The target was a DUF4325 domain-containing protein.

Target sequence: MAAIDLEELTQGKVHNLSGRLRGIAARERFGLDGLDGSGDPVEIRIPDYIYAVTPSFIQGLLGPTLKSLHFDVKAFRDSYRFVAPAVVLEQLERGISAITTSRDIAEIR

Starting minibinder sequence: DEEEETEEEEIIRLEIETLMELARQIVEYRRRNPDDDKKPLDVLVEFLQQSDSGVIYEAYRTIENETFKDLIREAIERLNQ

Predicted complex (target, then binder):
Amino acid sequence: MAAIDLEELTQGKVHNLSGRLRGIAARERFGLDGLDGSGDPVEIRIPDYIYAVTPSFIQGLLGPTLKSLHFDVKAFRDSYRFVAPAVVLEQLERGISAITTSRDIAEIR
Amino acid sequence: DEEEETEEEEIIRLEIETLMELARQIVEYRRRNPDDDKKPLDVLVEFLQQSDSGVIYEAYRTIENETFKDLIREAIERLNQ
Repeated sequence: MAAIDLEELTQGKVHNLSGRLRGIAARERFGLDGLDGSGDPVEIRIPDYIYAVTPSFIQGLLGPTLKSLHFDVKAFRDSYRFVAPAVVLEQLERGISAITTSRDIAEIR
Repeated sequence: DEEEETEEEEIIRLEIETLMELARQIVEYRRRNPDDDKKPLDVLVEFLQQSDSGVIYEAYRTIENETFKDLIREAIERLNQ
């Protein structure tokens, strides 16, 4: 299992994970494209000083992963695991669910 | 003519929901820490710095809770300075 710790990105100075471009940058920094290709499960740790994770950040960080899984939430949960405060876990689950529902409809092919 | 919600419109709606949840946490923090006004405002400004102006103003127009509205207005003023 590959482990990613967002403390390396936030360093105690940032309290929100927001912005699609920042999500894309985080994806590149942690090499998620490579990890997705390896087939190993990924664990993402989010520090307890993060109060909000926005849908746009989730889209930038995880959008390509969700697309490669054909927006299958069950497959995503088999591949990704989150360690985060309860509020952030709820925000992650809601954002991922919304992205998979909207993208599944839009990506009929 | 326009009846389909675009991906951008959906993201805006969801970001406003997240902002409302953050505002609730900030109000609760202020109740528990009445002498600390700076940290809650700084966190909200940080959130808004990464938001499109459309999200900011749509949230301000649609949020009914006056305490949340006042907090967001103060953060917008800080952001524009």

All structures and shifts in binding described here were computed, and none was checked by experiment.

The first mutant combined E21→N and Q25→V. Binder E21 had formed a salt bridge with target R94 and a hydrogen bond with target Q91, while Q25 had bonded to the backbone of target Y51. Set against the starting design, its predicted affinity came out behind. No reliable bound arrangement emerged, so lost charge pairing was only a possible cause.

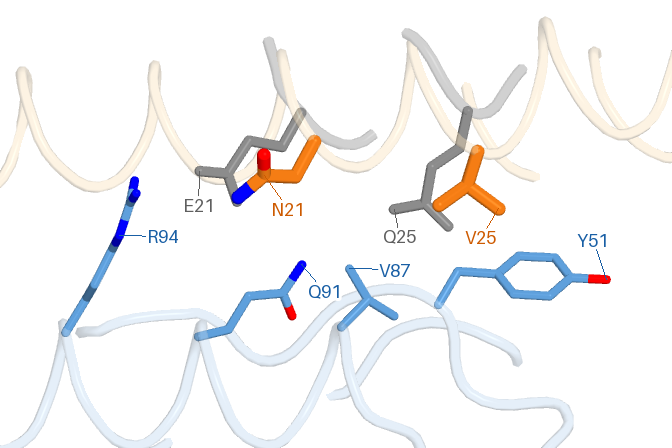
E21→N and Q25→V, with old side chains gray, new ones orange, and target Y51, V87, Q91 and R94 blue. The close-ups each come from a single predicted structure, whose polar contacts are dashed; the text counts only contacts that most of the models share.

Next came E15→D, V43→I and Q50→M. On the target, E15 had touched T54 and P55 and bonded to S56, V43 had lain against H15 and Y51, and Q50 against S18 and R22. When we introduced these changes, we saw tighter predicted binding, and this mutant became the running best. D15 kept the S56 bonds, I43 kept its neighbours, and M50 rested on target R22. Binder F47 gained a backbone hydrogen bond to target S18, perhaps because the shorter aspartate let the binder settle closer.

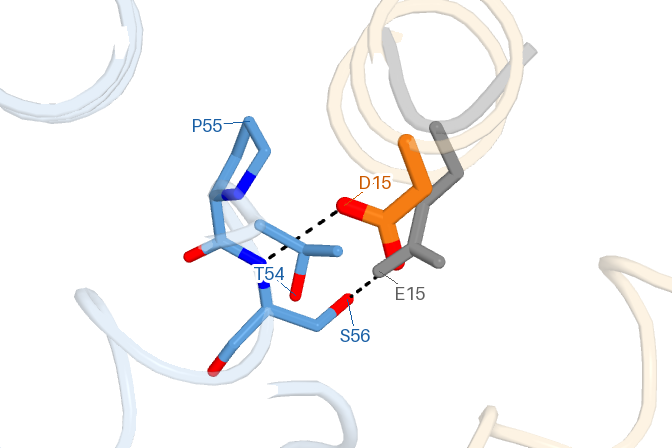
E15→D beside target T54, P55 and S56.

L22→F, M50→T and D52→F replaced a leucine grazing target N16 and Y51, the methionine on target R22, and a loop aspartate bonded to the backbone of target R20. Honestly, this mutant looked like a large step backward in the predictions. It could not be placed with confidence, and the two added rings may have crowded the interface.

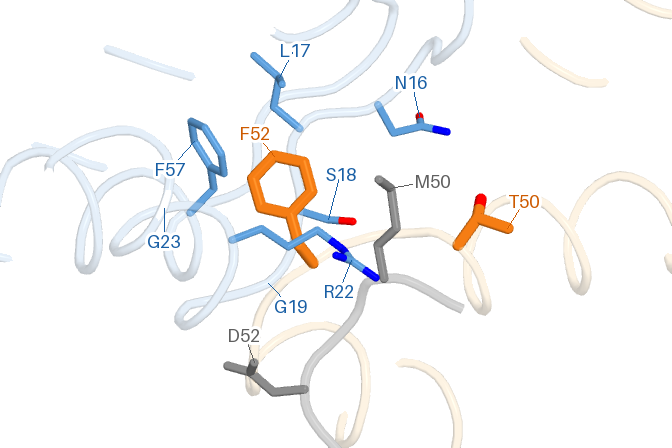
M50→T and D52→F laid onto the earlier pose, near target S18, G19 and R22.

E4→R and L14→P altered a salt-bridge partner of target R109 and a first-helix residue lying against target P55 and A98. The model suggested that this mutant bound far less strongly than the running best. Its position on the target was uncertain. Proline probably disrupted the helix, and arginine may have repelled R109.

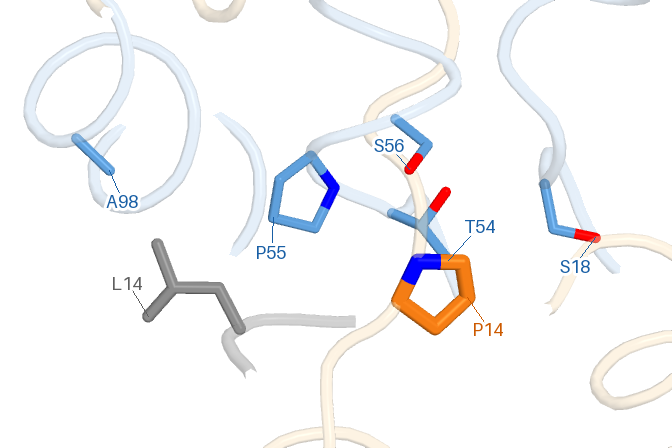
L14→P laid onto the earlier pose, near target P55 and A98.

E4→Q, F47→M and M50→A involved the partners of target R109 and R22, plus the second-helix ring nestled against target N16, A52 and T54. Computed affinity fell behind the running best. Q4 let go of the target, M47 lost target A52 and the S18 bond, and A50 touched target S18 and R22. A flexible methionine plausibly filled the ring's place less well.

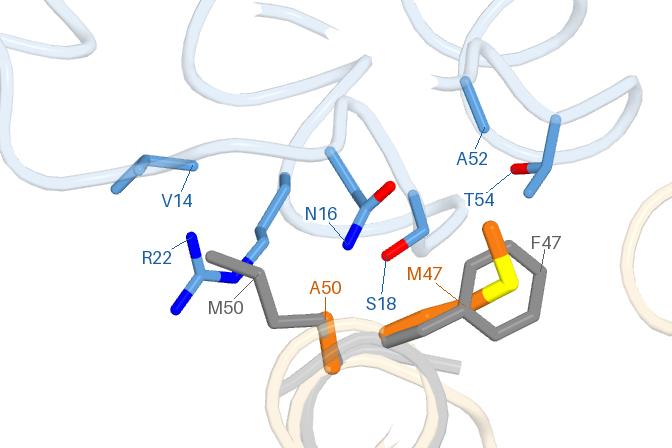
F47→M and M50→A among target N16, S18, R22, A52 and T54.

E7→I and I11→A changed the first helix, where E7 had paired with target R103 and I11 had covered target P55 and S56. With both introduced, we saw looser modelled binding. I7 reached target Q59 and binder E3 took over the R103 salt bridge, but A11 retained only P55. Alanine may have been too small for this surface.

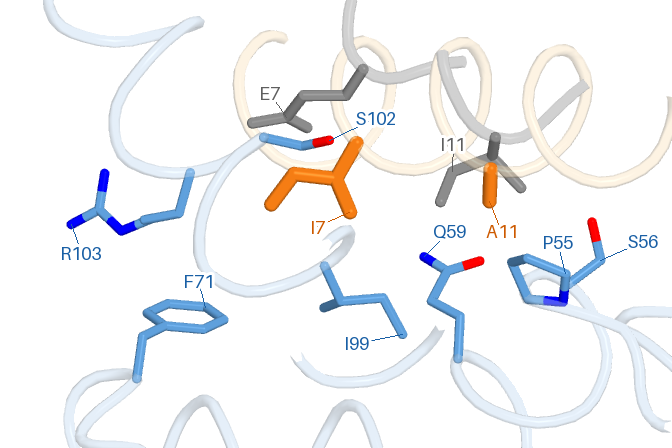
E7→I and I11→A near target P55, S56, Q59 and R103.

E4→A and L22→I revisited the glutamate paired with target R109 and the leucine skimming target N16 and Y51. Frankly, the prediction looked like a major setback. I22 met target A52, A4 had no lasting contact, and binder E46 traded contacts with target N16 for ones with H15. The branched isoleucine may have nudged the second helix, though the missing salt bridge could also have mattered.

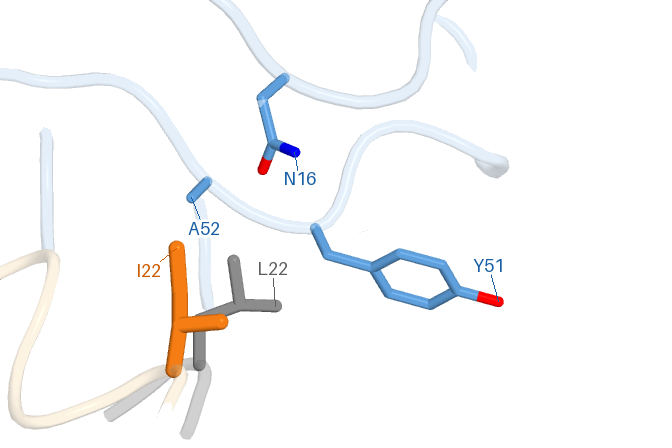
L22→I beside target N16, Y51 and A52.

D15→E and D52→H exchanged the aspartates bonded to target S56 and R20, respectively. It seemed from the calculation that this mutant bound much more weakly than the running best. E15 reached target P55 but lost the S56 backbone bond, H52 made no stable contact, and binder F47 lost its bond to target S18. Short carboxylates probably suited these backbone groups better.

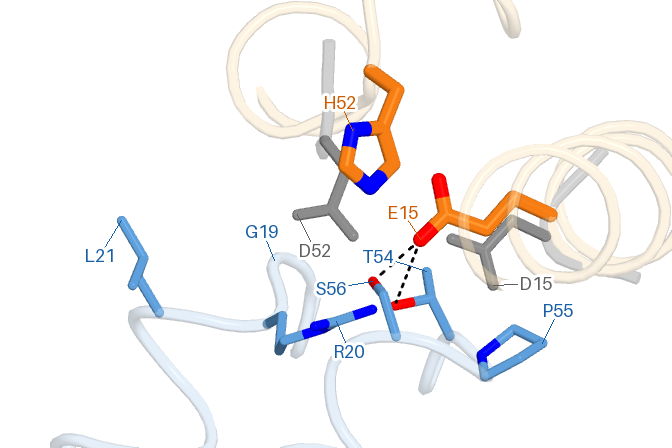
D15→E and D52→H near target G19, R20, T54, P55 and S56.

E7→D, F47→H and S51→Q altered the partner of target R103, the ring against target N16, A52 and T54, and a serine brushing target S18 and G19. Against the running best, expected affinity came out far behind. No dependable complex was found to explain this, although histidine may have been too polar for the ring's site.

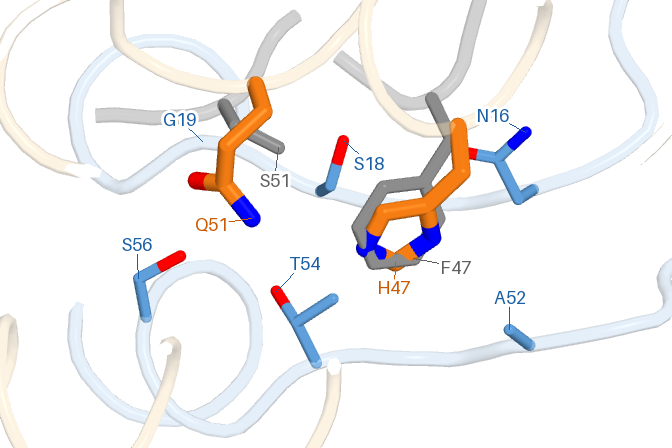
F47→H and S51→Q among target N16, S18, G19, A52 and T54.

E21→D shortened the partner of target Q91 and R94, while F47→Y added a hydroxyl to that same ring. Introducing them gave much looser predicted binding. D21 kept the salt bridge but lost Q91, and Y47 kept its packing but lost the backbone bond to target S18. Making room for the hydroxyl may have displaced the backbone.

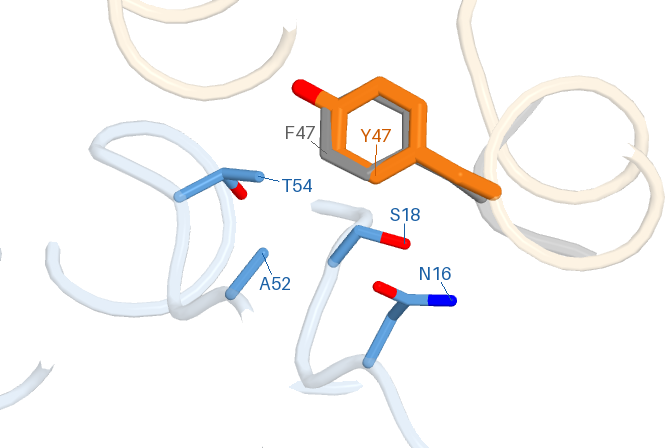
F47→Y beside target N16, S18, A52 and T54.

E7→V and I11→M returned to the residues facing target R103 and target P55 and S56. This mutant honestly looked like an improvement in the model, and it became the running best. V7 had no persistent contact, while M11 lay against target P55 and Q59. Considering the earlier alanine, a longer nonpolar side chain at position 11 seemed the likelier contributor.

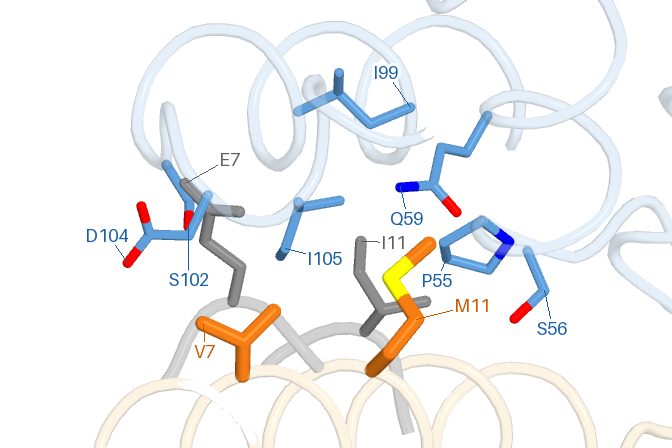
I11→M and E7→V near target P55, S56, Q59 and I99.

V7→E, E10→F and Q25→R replaced that free valine, a glutamate just reaching target S102, and the glutamine bonded to target Y51. The mutant appeared to bind more strongly in the prediction, and all three changes were carried forward. E7 bonded to target Q59, F10 leaned on S102, and R25 only grazed target Y51, V87 and Q91. The ring may have helped by covering more of the target's helix.

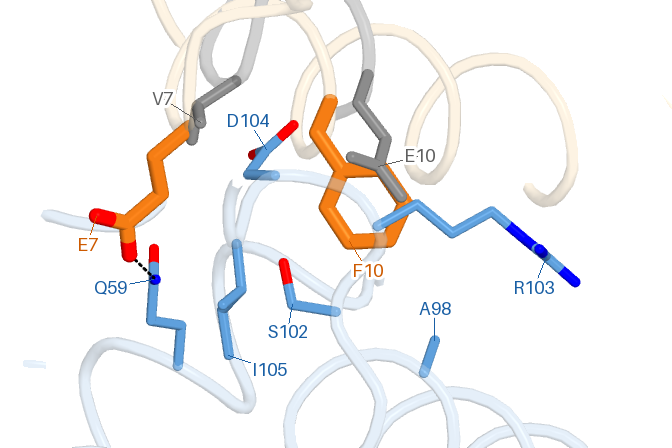
E10→F and V7→E near target Q59, A98, S102 and I105.

E4→D, E5→D and E21→R changed two loop residues then lacking stable contacts, along with the partner of target Q91 and R94. Modelled affinity ended up far behind the running best. R21 lost both partners, the binder shifted, and its D52 lost contact with target G19 and S56. Repulsion between the new arginine and R94 was the likely cause.

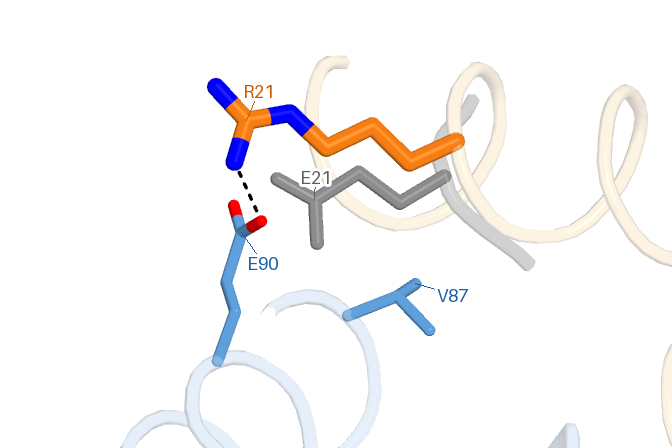
E21→R near target V87 and E90, with the old binder laid onto the new pose.

M11→L and D15→E affected the methionine now spanning target P55, Q59 and I99 and the aspartate holding target S56. Once they were in, we saw far looser computed binding. L11 kept only Q59. E15 bonded to target T54 and S56, yet binder F47 and D52 lost their bonds to target S18 and R20. Extra length at position 15 may have pushed that part of the interface apart.

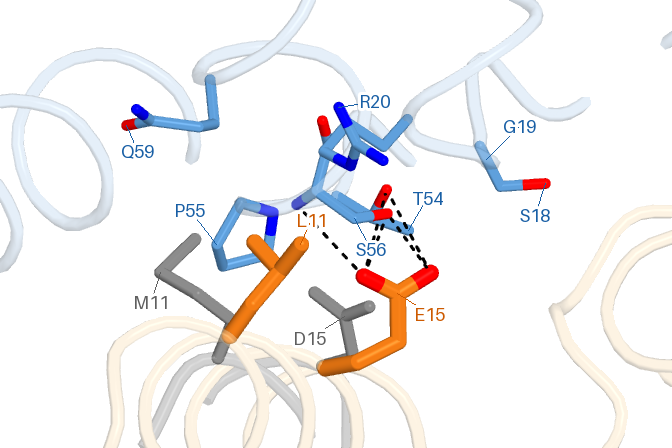
D15→E and M11→L near target S18, R20, T54, P55, S56 and Q59.

L14→K and I72→L changed the leucine against target P55 and A98 and a fourth-helix residue with no lasting target contact. In truth, the prediction looked like a step forward, making this the running best. K14 kept both neighbours, presumably through its hydrocarbon stem, and L72 stayed unengaged. Binder E7 and M11 gained packing against target S102, and F10 against T101, suggesting a better-seated first helix, though neither change was tested alone.

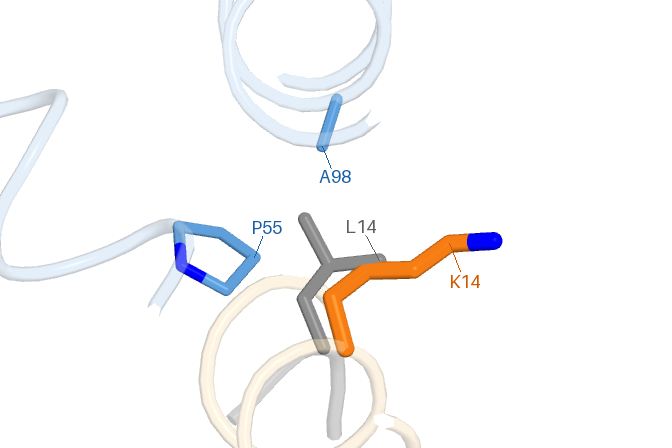
L14→K beside target P55 and A98.

R25→Q, F47→Y and D52→A altered the arginine now bonded to the backbone of target Y51, the ring on target N16, A52 and T54, and the aspartate engaging target G19, R20 and S56. It seemed that this mutant bound far less strongly in the model. Q25 merely brushed the target, Y47 again lacked the bond to target S18, and the new alanine held nothing. The lost hydrogen bonds probably added up.

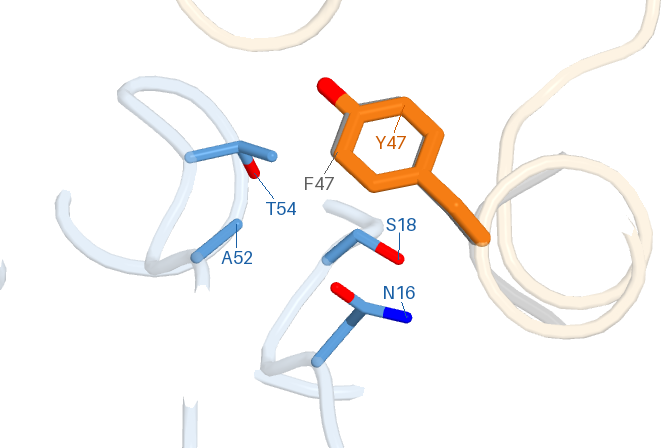
F47→Y among target N16, S18, A52 and T54.

The best design overall carried E10→F, I11→M, L14→K, E15→D, Q25→R, V43→I, Q50→M and I72→L. It had a confidently modelled interface and was predicted to bind far better than the start.

Final sequence: DEEEETEEEFMIRKDIETLMELARRIVEYRRRNPDDDKKPLDILVEFLQMSDSGVIYEAYRTIENETFKDLLREAIERLNQ

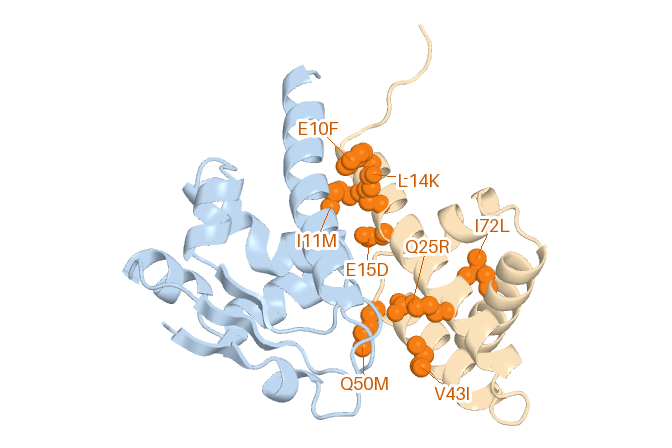
The final complex, with the target pale blue, the binder pale orange, and side chains that differ from the start as orange spheres.

Because changes always came in groups, the preference at any single position remained an inference. In the binder's first helix, the predictions favored ample nonpolar surface at positions 10, 11 and 14, supplied by phenylalanine, methionine and lysine's stem, over the target patch around P55, A98 and S102. They also favored a short aspartate at 15 for target S56 and a glutamate at 21 for target R94.

In the second helix and the loop after it, the favored design set I43 against target H15 and Y51, bonded E46 to the backbone of target H15 and N16, and laid M50 on target R22. It kept phenylalanine at 47 against target N16, A52 and T54, and aspartate at 52 for target R20 and S56. The predictions disfavored mutants with alanine or leucine at 11, proline at 14, glutamate at 15, or any of the replacements tried for binder E21, L22, F47 and D52.